Target, a glutaredoxin family protein from Treponema putidum: MKFDMDKIRIEVYTMTTCPHCPPVKAYCEDLPCSKVFFDETDPQFEERAKKLGVEWVPVVFVFSDKGERLGKYSSVEELKEAGF

Starting antibody Fv, with heavy (HC) and light (LC) chains each numbered sequentially and unprefixed residues below belonging to the target: VH: QVQLQQSDAELVKPGASVKISCKASGYSFTFSLIHWAKQKPEQGLEWIGYIDPDDGETKYNEKFKGKATLTADKSSSTAYMQLNSLTSEDSAVYFCKRWLEPHWGQGTTLTVSS VL: DIQMTQSPASLSVSVGETVTITCRASENADNNIAWYQQKQGKSPQLLVYAASILQDGVPSRFSGSGSGTQYSLKINSLQSEDFGSYYCQHSDEGIKTFGGGTRLEIK

Predicted starting complex, target first:
């Protein structure tokens, strides 16, 4: 088991015009961890995405309970390979 | 459907200025940065910079500071790039591109006659 | 600024062959690598993003791989429509750096 789901938080970045974003979003909604979803309609989206170096959507960042970035994944396949 | 429609090819004289447009449709124009890139014949792509249409914030590749000026008009959903003091080195195809998604304009060919 | 060194600059190959194009970054690129195909007179078309994720509609004979400073695009069983130019691109905080390109020609 790569991650303790009780001790991580994920941030999911998408855009409403992105046709590949819904499958990742749906997959992450079913995960048993803390999570938050951002898209371009959120006033904080641009600032957050720039600081994290988001260059494509969808992307999922995994953080520890101390705020350390533990992972970065852009597909359901990558998430499954990481143990999600 | 997201589309970026660029202005037509330009033929200009050395020393002049030109303004290339990139009209966006199919999304909320102010929600996404617009990037610009240059491609000379037989050479690769060079990034010029971006503009945030919401507040006018820009960031430039240092090579293009003073050469390129990026602006945006919210009311027409159009981004613009002005190129100043044109020389033959500015002859190229210029592209606009939406941030975070693979939507490119069709390109605008600039020819500086000399 | 990160530098992207793409190789080879050109290749002459036959349909059915396997091709590998590489990009080396001057520092860790954190998988922020995209691969584009460009036909003459057209805008670049995204093939692979995030180093290894195939864009929708791109044939499975294309694949991306790599991490850190070394990245590759592989084309298995080359088809006639695959000839053209290929570029890698690094992106970070909105700053984009392109590789020098690879022209893929029919032998």
């Amino acid at each position: 088991m790569k991650f303790d789901m009780d001790k991580i938080r994920i941030e999911v970045y998408t855009m409403t015009t992105c046709p590949h974003c819904p499958p990742v979003k749906a997959y992450c909604e079913d995960l048993p961890c803390s999570k938050v979803f951002f898209d371009e309609t959120d006033p904080q989206f641009e600032e957050r995405a720039k600081k994290l170096g988001v260059e494509w959507v969808p992307v999922v960042f995994v953080f520890s309970d101390k705020g350390e970035r533990l992972g970065k994944y852009s597909s359901v396949e990558e998430l499954k390979e990481a143990g999600f | 459907q997201v589309q970026l429609q660029q202005s037509d090819a330009e033929l200009v004289k050395p020393g002049a200025s030109v303004k290339i447009s990139c009209k966006a449709s199919g999304y909320s124009f102010t929600f996404s940065l617009i990037h610009w890139a240059k491609q000379k014949p037989e050479q690769g792509l060079e990034w010029i910079g971006y503009i945030d249409p919401d507040d006018g914030e820009t960031k430039y590749n240092e090579k293009f500071k003073g050469k390129a000026t990026l602006t945006a008009d919210k009311s027409s959903s159009t981004a613009y790039m002005q190129l100043n003091s044109l020389t033959s080195e500015d002859s190229a195809v210029y592209f606009c591109k939406r941030w975070l998604e693979p939507h490119w304009g069709q390109g605008t060919t600039l020819t500086v006659s000399s | 600024d990160i530098q992207m060194t793409q190789s080879p600059a050109s290749l002459s190959v036959s349909v059915g062959e396997t091709v590998t194009i590489t990009c080396r970054a001057s520092e860790n690129a954190d998988n922020n690598i995209a691969w584009y195909q460009q036909k003459q007179g057209k805008s670049p078309q995204l093939l692979v993003y995030a180093a290894s994720i195939l864009q929708d509609g791109v044939p499975s004979r294309f694949s991306g791989s790599g991490s850190g400073t070394q990245y590759s695009l592989k084309i298995n069983s080359l088809q006639s429509e695959d000839f053209g130019s290929y570029y890698c691109q690094h992106s970070d905080e909105g700053i984009k750096t392109f590789g020098g390109g690879t022209r893929l020609e029919i032998k």

All structures and outcomes here were predicted by computation, and none was measured.

## Design 1

HC Y50D with LC A34G came out level with the starting design, which was kept. Both residues had been peripheral, HC Y50 just grazing target K50 and LC A34 grazing W56. The aspartate found no stable partner, and the glycine remained at the fringe of W56.

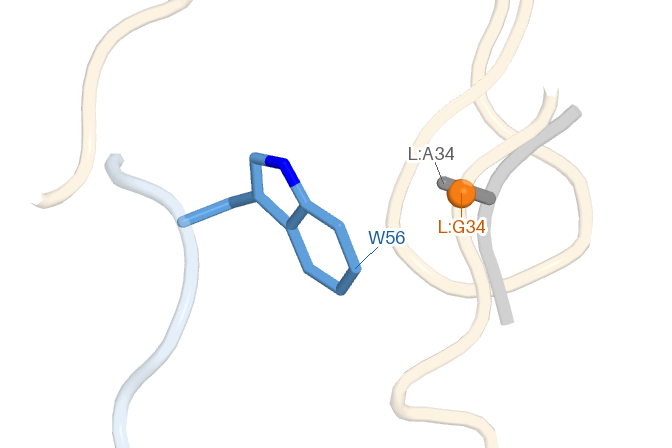
LC A34G beside W56, with the old side chain in gray, the new in orange and target residues in blue. Only one of the repeated predictions is pictured each time, with dashes for its possible hydrogen bonds; the text goes by what most predictions agree on, which may be fewer bonds.

## Design 2

LC G94L came out ahead in the prediction and became the best design so far. The CDR-L3 glycine had offered only a backbone hydrogen bond to E55. Leucine kept it and also packed against K50 and G53, while HC D52 gained a salt bridge to K50. Lysine's long stem makes a useful nonpolar surface, and covering it probably helped.

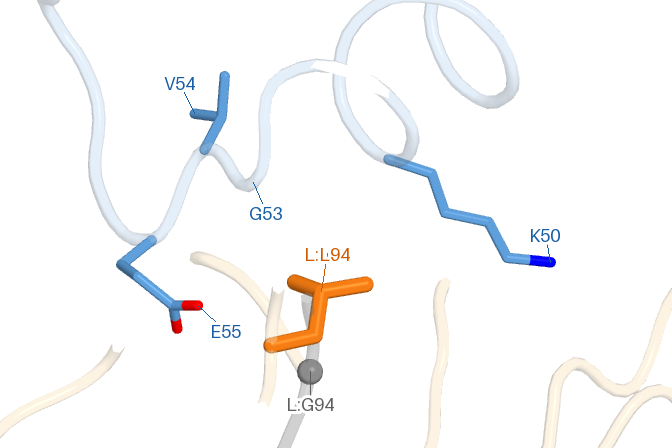
LC G94L with K50, G53, V54 and E55.

## Design 3

HC E101L fell behind the best design so far. The CDR-H3 glutamate had lain against M15 and hydrogen-bonded to T17. Leucine kept only the M15 contact, apparently offering nothing to replace the bond.

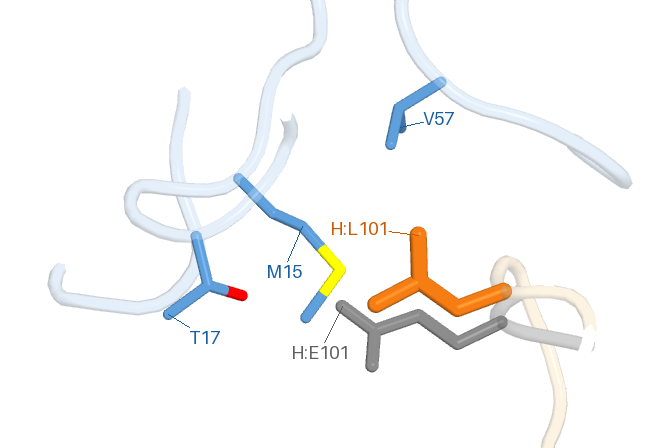
HC E101L with M15, T17 and V57.

## Design 4

With LC L94F, the design came out behind. Phenylalanine preserved leucine's contacts and added packing on E55, but HC L33 lost touch with K50. The rigid ring may have suited this spot less well, though the contacts gave no clear explanation.

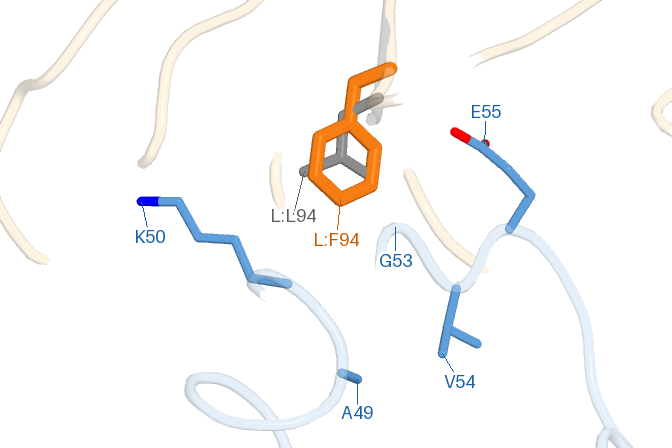
LC L94F with A49, K50, G53, V54 and E55.

## Design 5

The prediction put LC A50D behind. In CDR-L2, alanine's packing on W56 gave way to a hydrogen bond with S74, and LC L94 slipped off G53. A charged group was probably a poor replacement for a methyl beside the tryptophan ring.

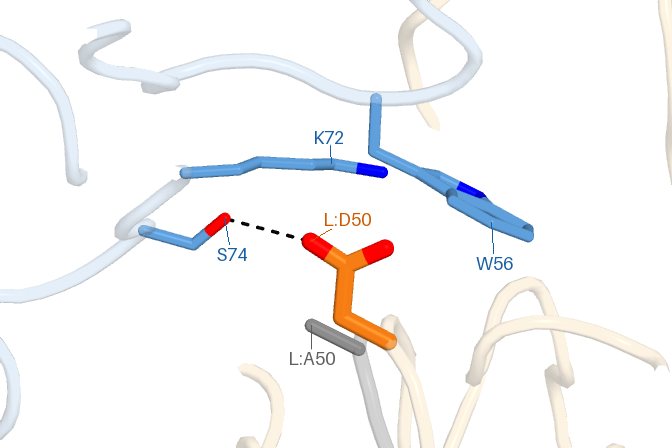
LC A50D with W56, K72 and S74.

## Design 6

HC E101Y came out ahead and was carried forward. Like leucine earlier, tyrosine stayed on M15 and gave up the T17 hydrogen bond, so that bond was dispensable. Aromatic rings pair well with methionine, which may explain the difference. HC D55 also formed a salt bridge with K50.

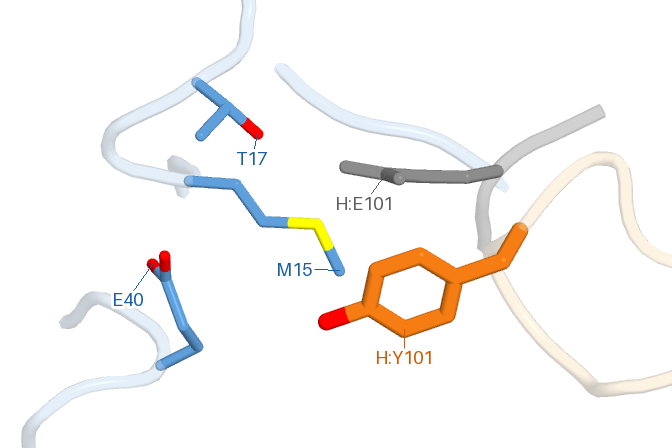
HC E101Y with M15, T17 and E40.

## Design 7

LC I53N together with LC K96Y moved ahead in the prediction, and both were kept. In CDR-L2, asparagine retained isoleucine's contact with H20 but left S74. In CDR-L3, tyrosine replaced a salt bridge to E55 with a hydrogen bond and packing.

E55 still had a positive partner, because HC K97 now paired with it. HC D52 and HC D54 also no longer sat near the like-charged E46. Neither substitution was tested alone, so the credit could not be divided.

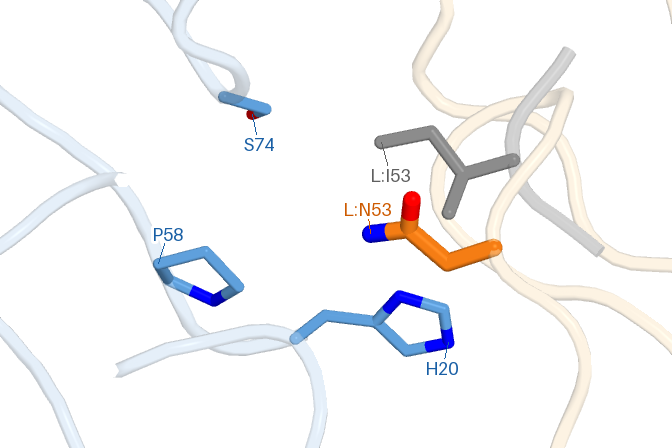
LC I53N with H20, P58 and S74.

## Design 8

HC E57K plus HC W99H landed far behind the best design so far. Reversing the CDR-H2 charge removed a salt bridge to K50. In CDR-H3, histidine kept the hydrogen bond to the V54 backbone and touched E55, but lost tryptophan's packing across E46, A49 and K50. Either loss on this helix could have been costly.

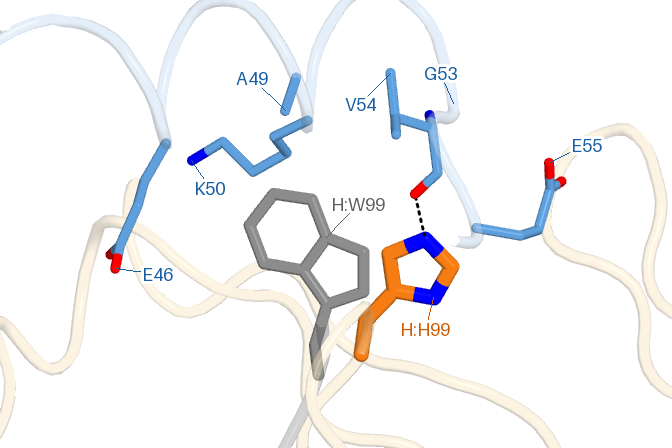
HC W99H with E46, A49, K50, G53, V54 and E55.

## Design 9

LC N32Q with LC L94F finished about even, and neither was adopted. The CDR-L1 glutamine traded asparagine's hydrogen bond to K72 for packing on W56. Phenylalanine added K50 to the existing G53 contact, while HC E57 lost its salt bridge to K50. The gains and losses may have cancelled.

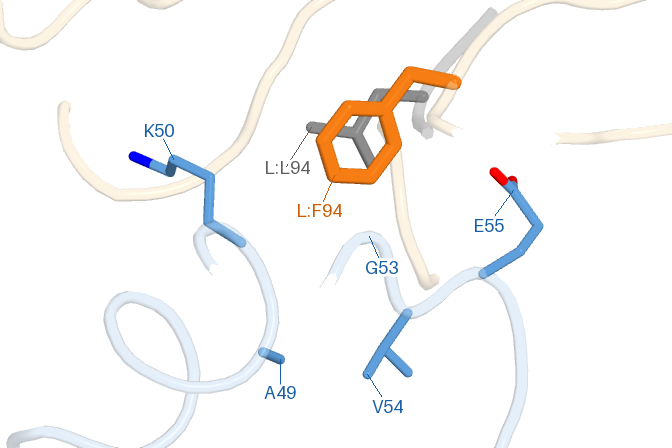
LC L94F with A49, K50, G53, V54 and E55.

## Design 10

LC A34S came out behind in the prediction. By now this CDR-L1 alanine packed on W56, whereas serine hardly reached it, and the salt bridge from HC K97 to E55 disappeared too. A hydroxyl seemed unwelcome here. Glycine had been tolerated in design 1, but in a pair and before this contact had formed.

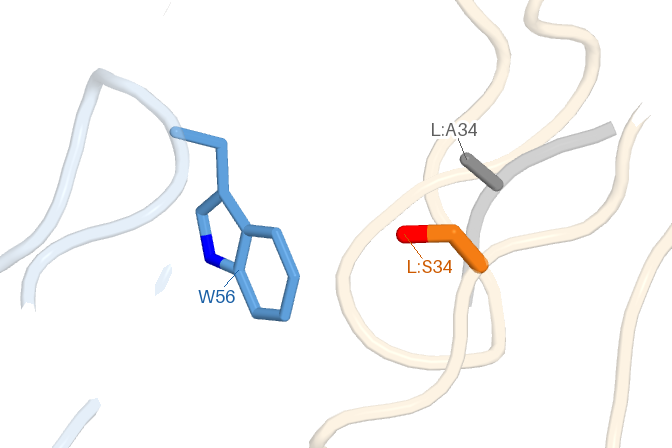
LC A34S beside W56.

## Design 11

The combination of HC L100A and LC N53Y also trailed. Shortening the CDR-H3 leucine removed packing on M15 and V54, leaving alanine touching and backbone-bonded to E55. Tyrosine reached beyond H20 to P58 and S74, hydrogen-bonding to the S74 backbone. The lost hydrophobic packing plausibly outweighed those additions, although the effects were not separated.

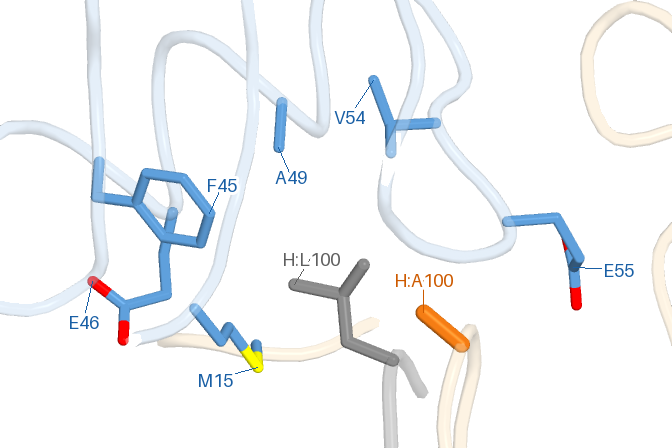
HC L100A with M15, F45, E46, A49, V54 and E55.

## Design 12

For HC H35L, the prediction came out far behind. The CDR-H1 histidine had only brushed E55, and leucine made no lasting contact. However, HC K97 lost E55, HC W99 left E46, and HC D52 ended up near the acidic E46 and E47. The histidine may have supported the arrangement of its neighbours.

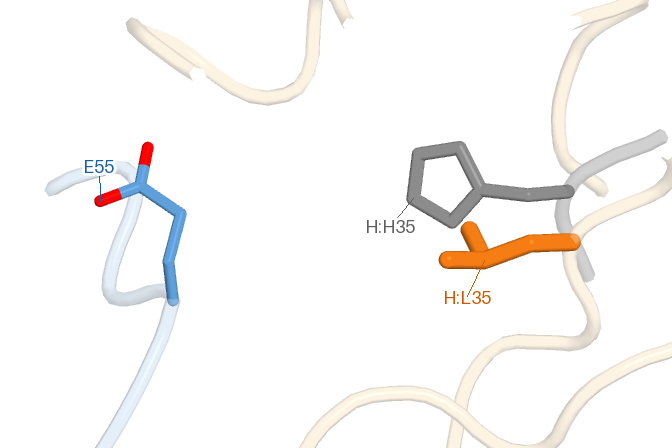
HC H35L near E55.

## Design 13

HC W99R with LC A34W came out behind. Arginine kept the V54 backbone bond and formed a salt bridge with E46, but surrendered tryptophan's packing on the helix. The bulky LC W34 touched E55 as well as W56. The binder shifted, separating HC K97 from E55 and HC Y101 from M15, so the new contacts seemingly came at the expense of the overall fit.

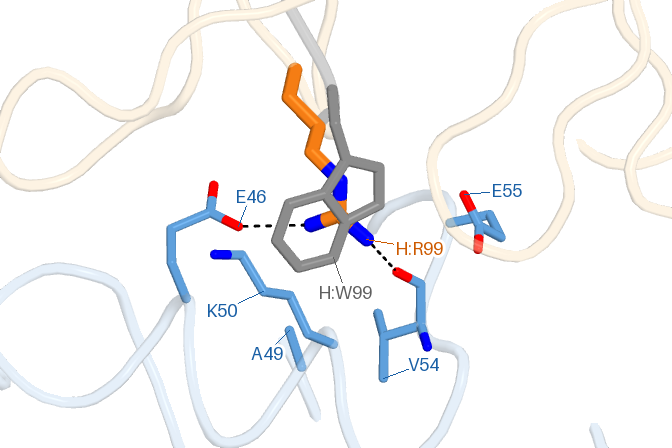
HC W99R with E46, A49, K50, V54 and E55.

## Design 14

Pairing HC Y101Q with LC L94F left the design far behind. Glutamine still touched M15, and phenylalanine extended from G53 to K50 and E55. Yet the binder moved, and LC contacts with H20, W56 and E78 changed or broke. Losing the ring beside M15 may have contributed, but phenylalanine had also fallen behind on its own.

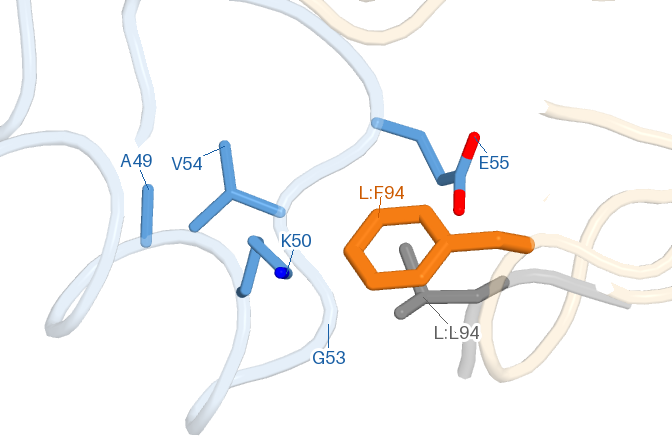
LC L94F with A49, K50, G53, V54 and E55.

## Design 15

LC N32D with LC E93D came out ahead and became the best design so far. At LC 32, the hydrogen bond to K72 became a salt bridge. The shorter acid at LC 93 lost its salt bridge to R69 and only skimmed G53, while LC L94 regained K50. Charge pairing with K72 was a plausible source of the gain, though it was never isolated.

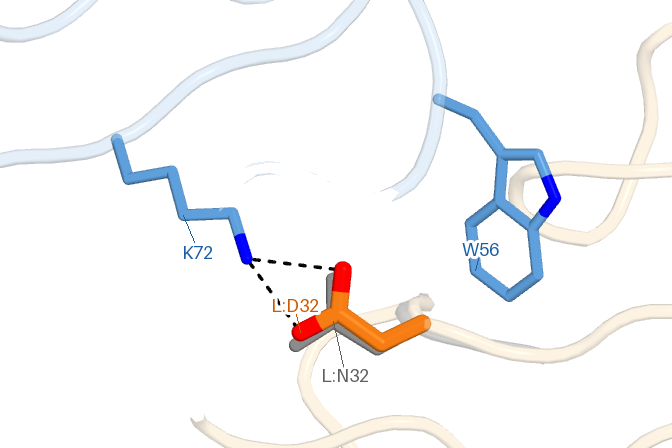
LC N32D with W56 and K72.

## Design 16

LC S91Y made essentially no difference to the prediction and was not retained. In CDR-L3, tyrosine packed on E55 and W56 as serine had, but lacked its hydrogen bond to E55. HC P102 reached W56 as LC A34 left it, and LC D30 engaged K72, suggesting a roughly even exchange.

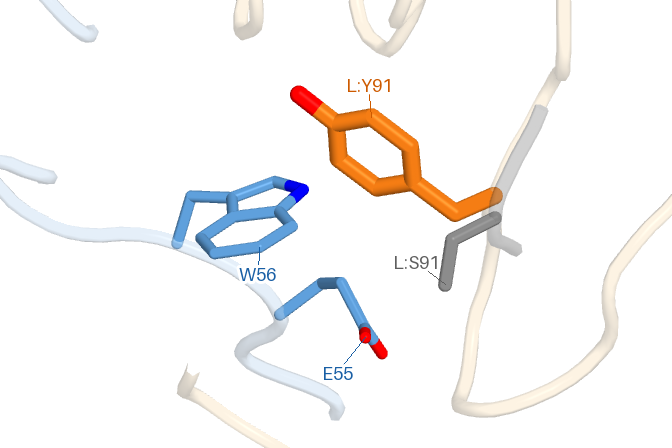
LC S91Y with E55 and W56.

## Design 17

HC L33W came out far behind. Both side chains packed on K50 from CDR-H1, but with tryptophan present, LC L94 lost its own K50 contact. Crowding was a possible cause, though so small a change in contacts did not explain the size of the drop.

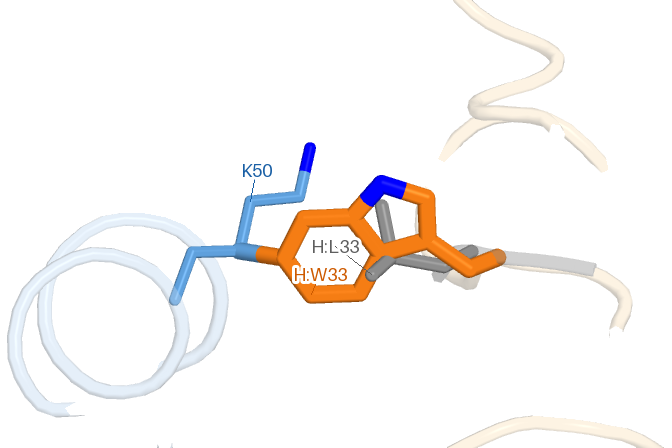
HC L33W beside K50.

## Design 18

HC S32L combined with HC L33W likewise fell far behind. Serine had no stable contact, and leucine scarcely reached M15. Tryptophan stayed on K50 and added packing and a hydrogen bond with E46. However, HC F31 and HC W99 lost E46, and HC D52 lost its K50 salt bridge and approached E46. The large ring again appeared to disrupt its neighbours.

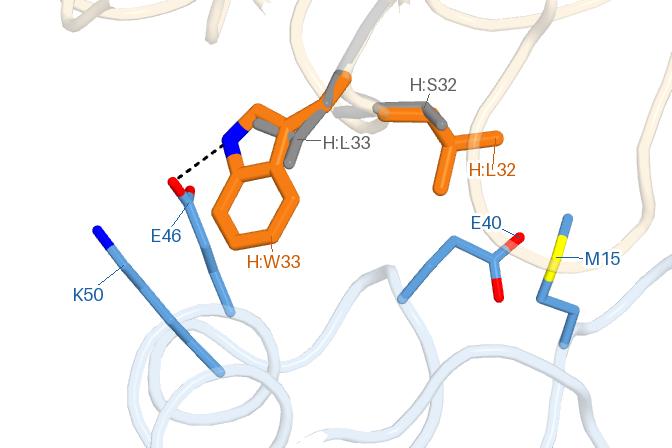
HC L33W and HC S32L with M15, E40, E46 and K50, the old binder overlaid on the new pose.

## What the predictions favored

Design 15 was the best overall, far ahead of the start and with a confidently predicted interface. It carried HC E101Y and LC N32D, I53N, E93D, G94L and K96Y.

Final sequence: VH: QVQLQQSDAELVKPGASVKISCKASGYSFTFSLIHWAKQKPEQGLEWIGYIDPDDGETKYNEKFKGKATLTADKSSSTAYMQLNSLTSEDSAVYFCKRWLYPHWGQGTTLTVSS VL: DIQMTQSPASLSVSVGETVTITCRASENADNDIAWYQQKQGKSPQLLVYAASNLQDGVPSRFSGSGSGTQYSLKINSLQSEDFGSYYCQHSDDLIYTFGGGTRLEIK

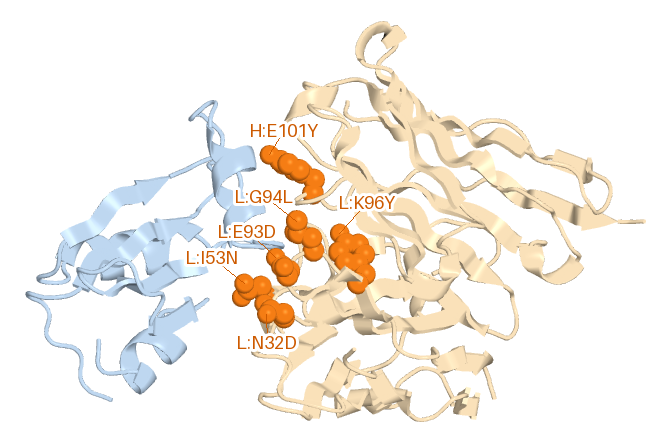
The final complex, with the target in pale blue, the binder in pale orange and changed side chains as orange spheres.

The predictions favored tryptophan at HC 99 across E46, A49 and K50, leucine at HC 100 against M15 and V54, and tyrosine at HC 101 on M15. K50 was best served by leucines at HC 33 and LC 94, with HC D52 and HC E57 pairing with its charge.

E55 suited a mix of partners: positive HC K97 and the hydroxyls of LC S91 and LC Y96, with HC H35 left in place nearby. The favored designs also kept small, nonpolar LC A34 and aromatic LC Y49 against W56, and the best placed an acid at LC 32 opposite K72.

The predictions argued against polar replacements for the alanines beside W56, oversized rings at HC 33 or LC 94, and giving up the CDR-H3 packing. Acids near E46 also accompanied some of the largest setbacks. New contacts often failed to help when established ones were displaced.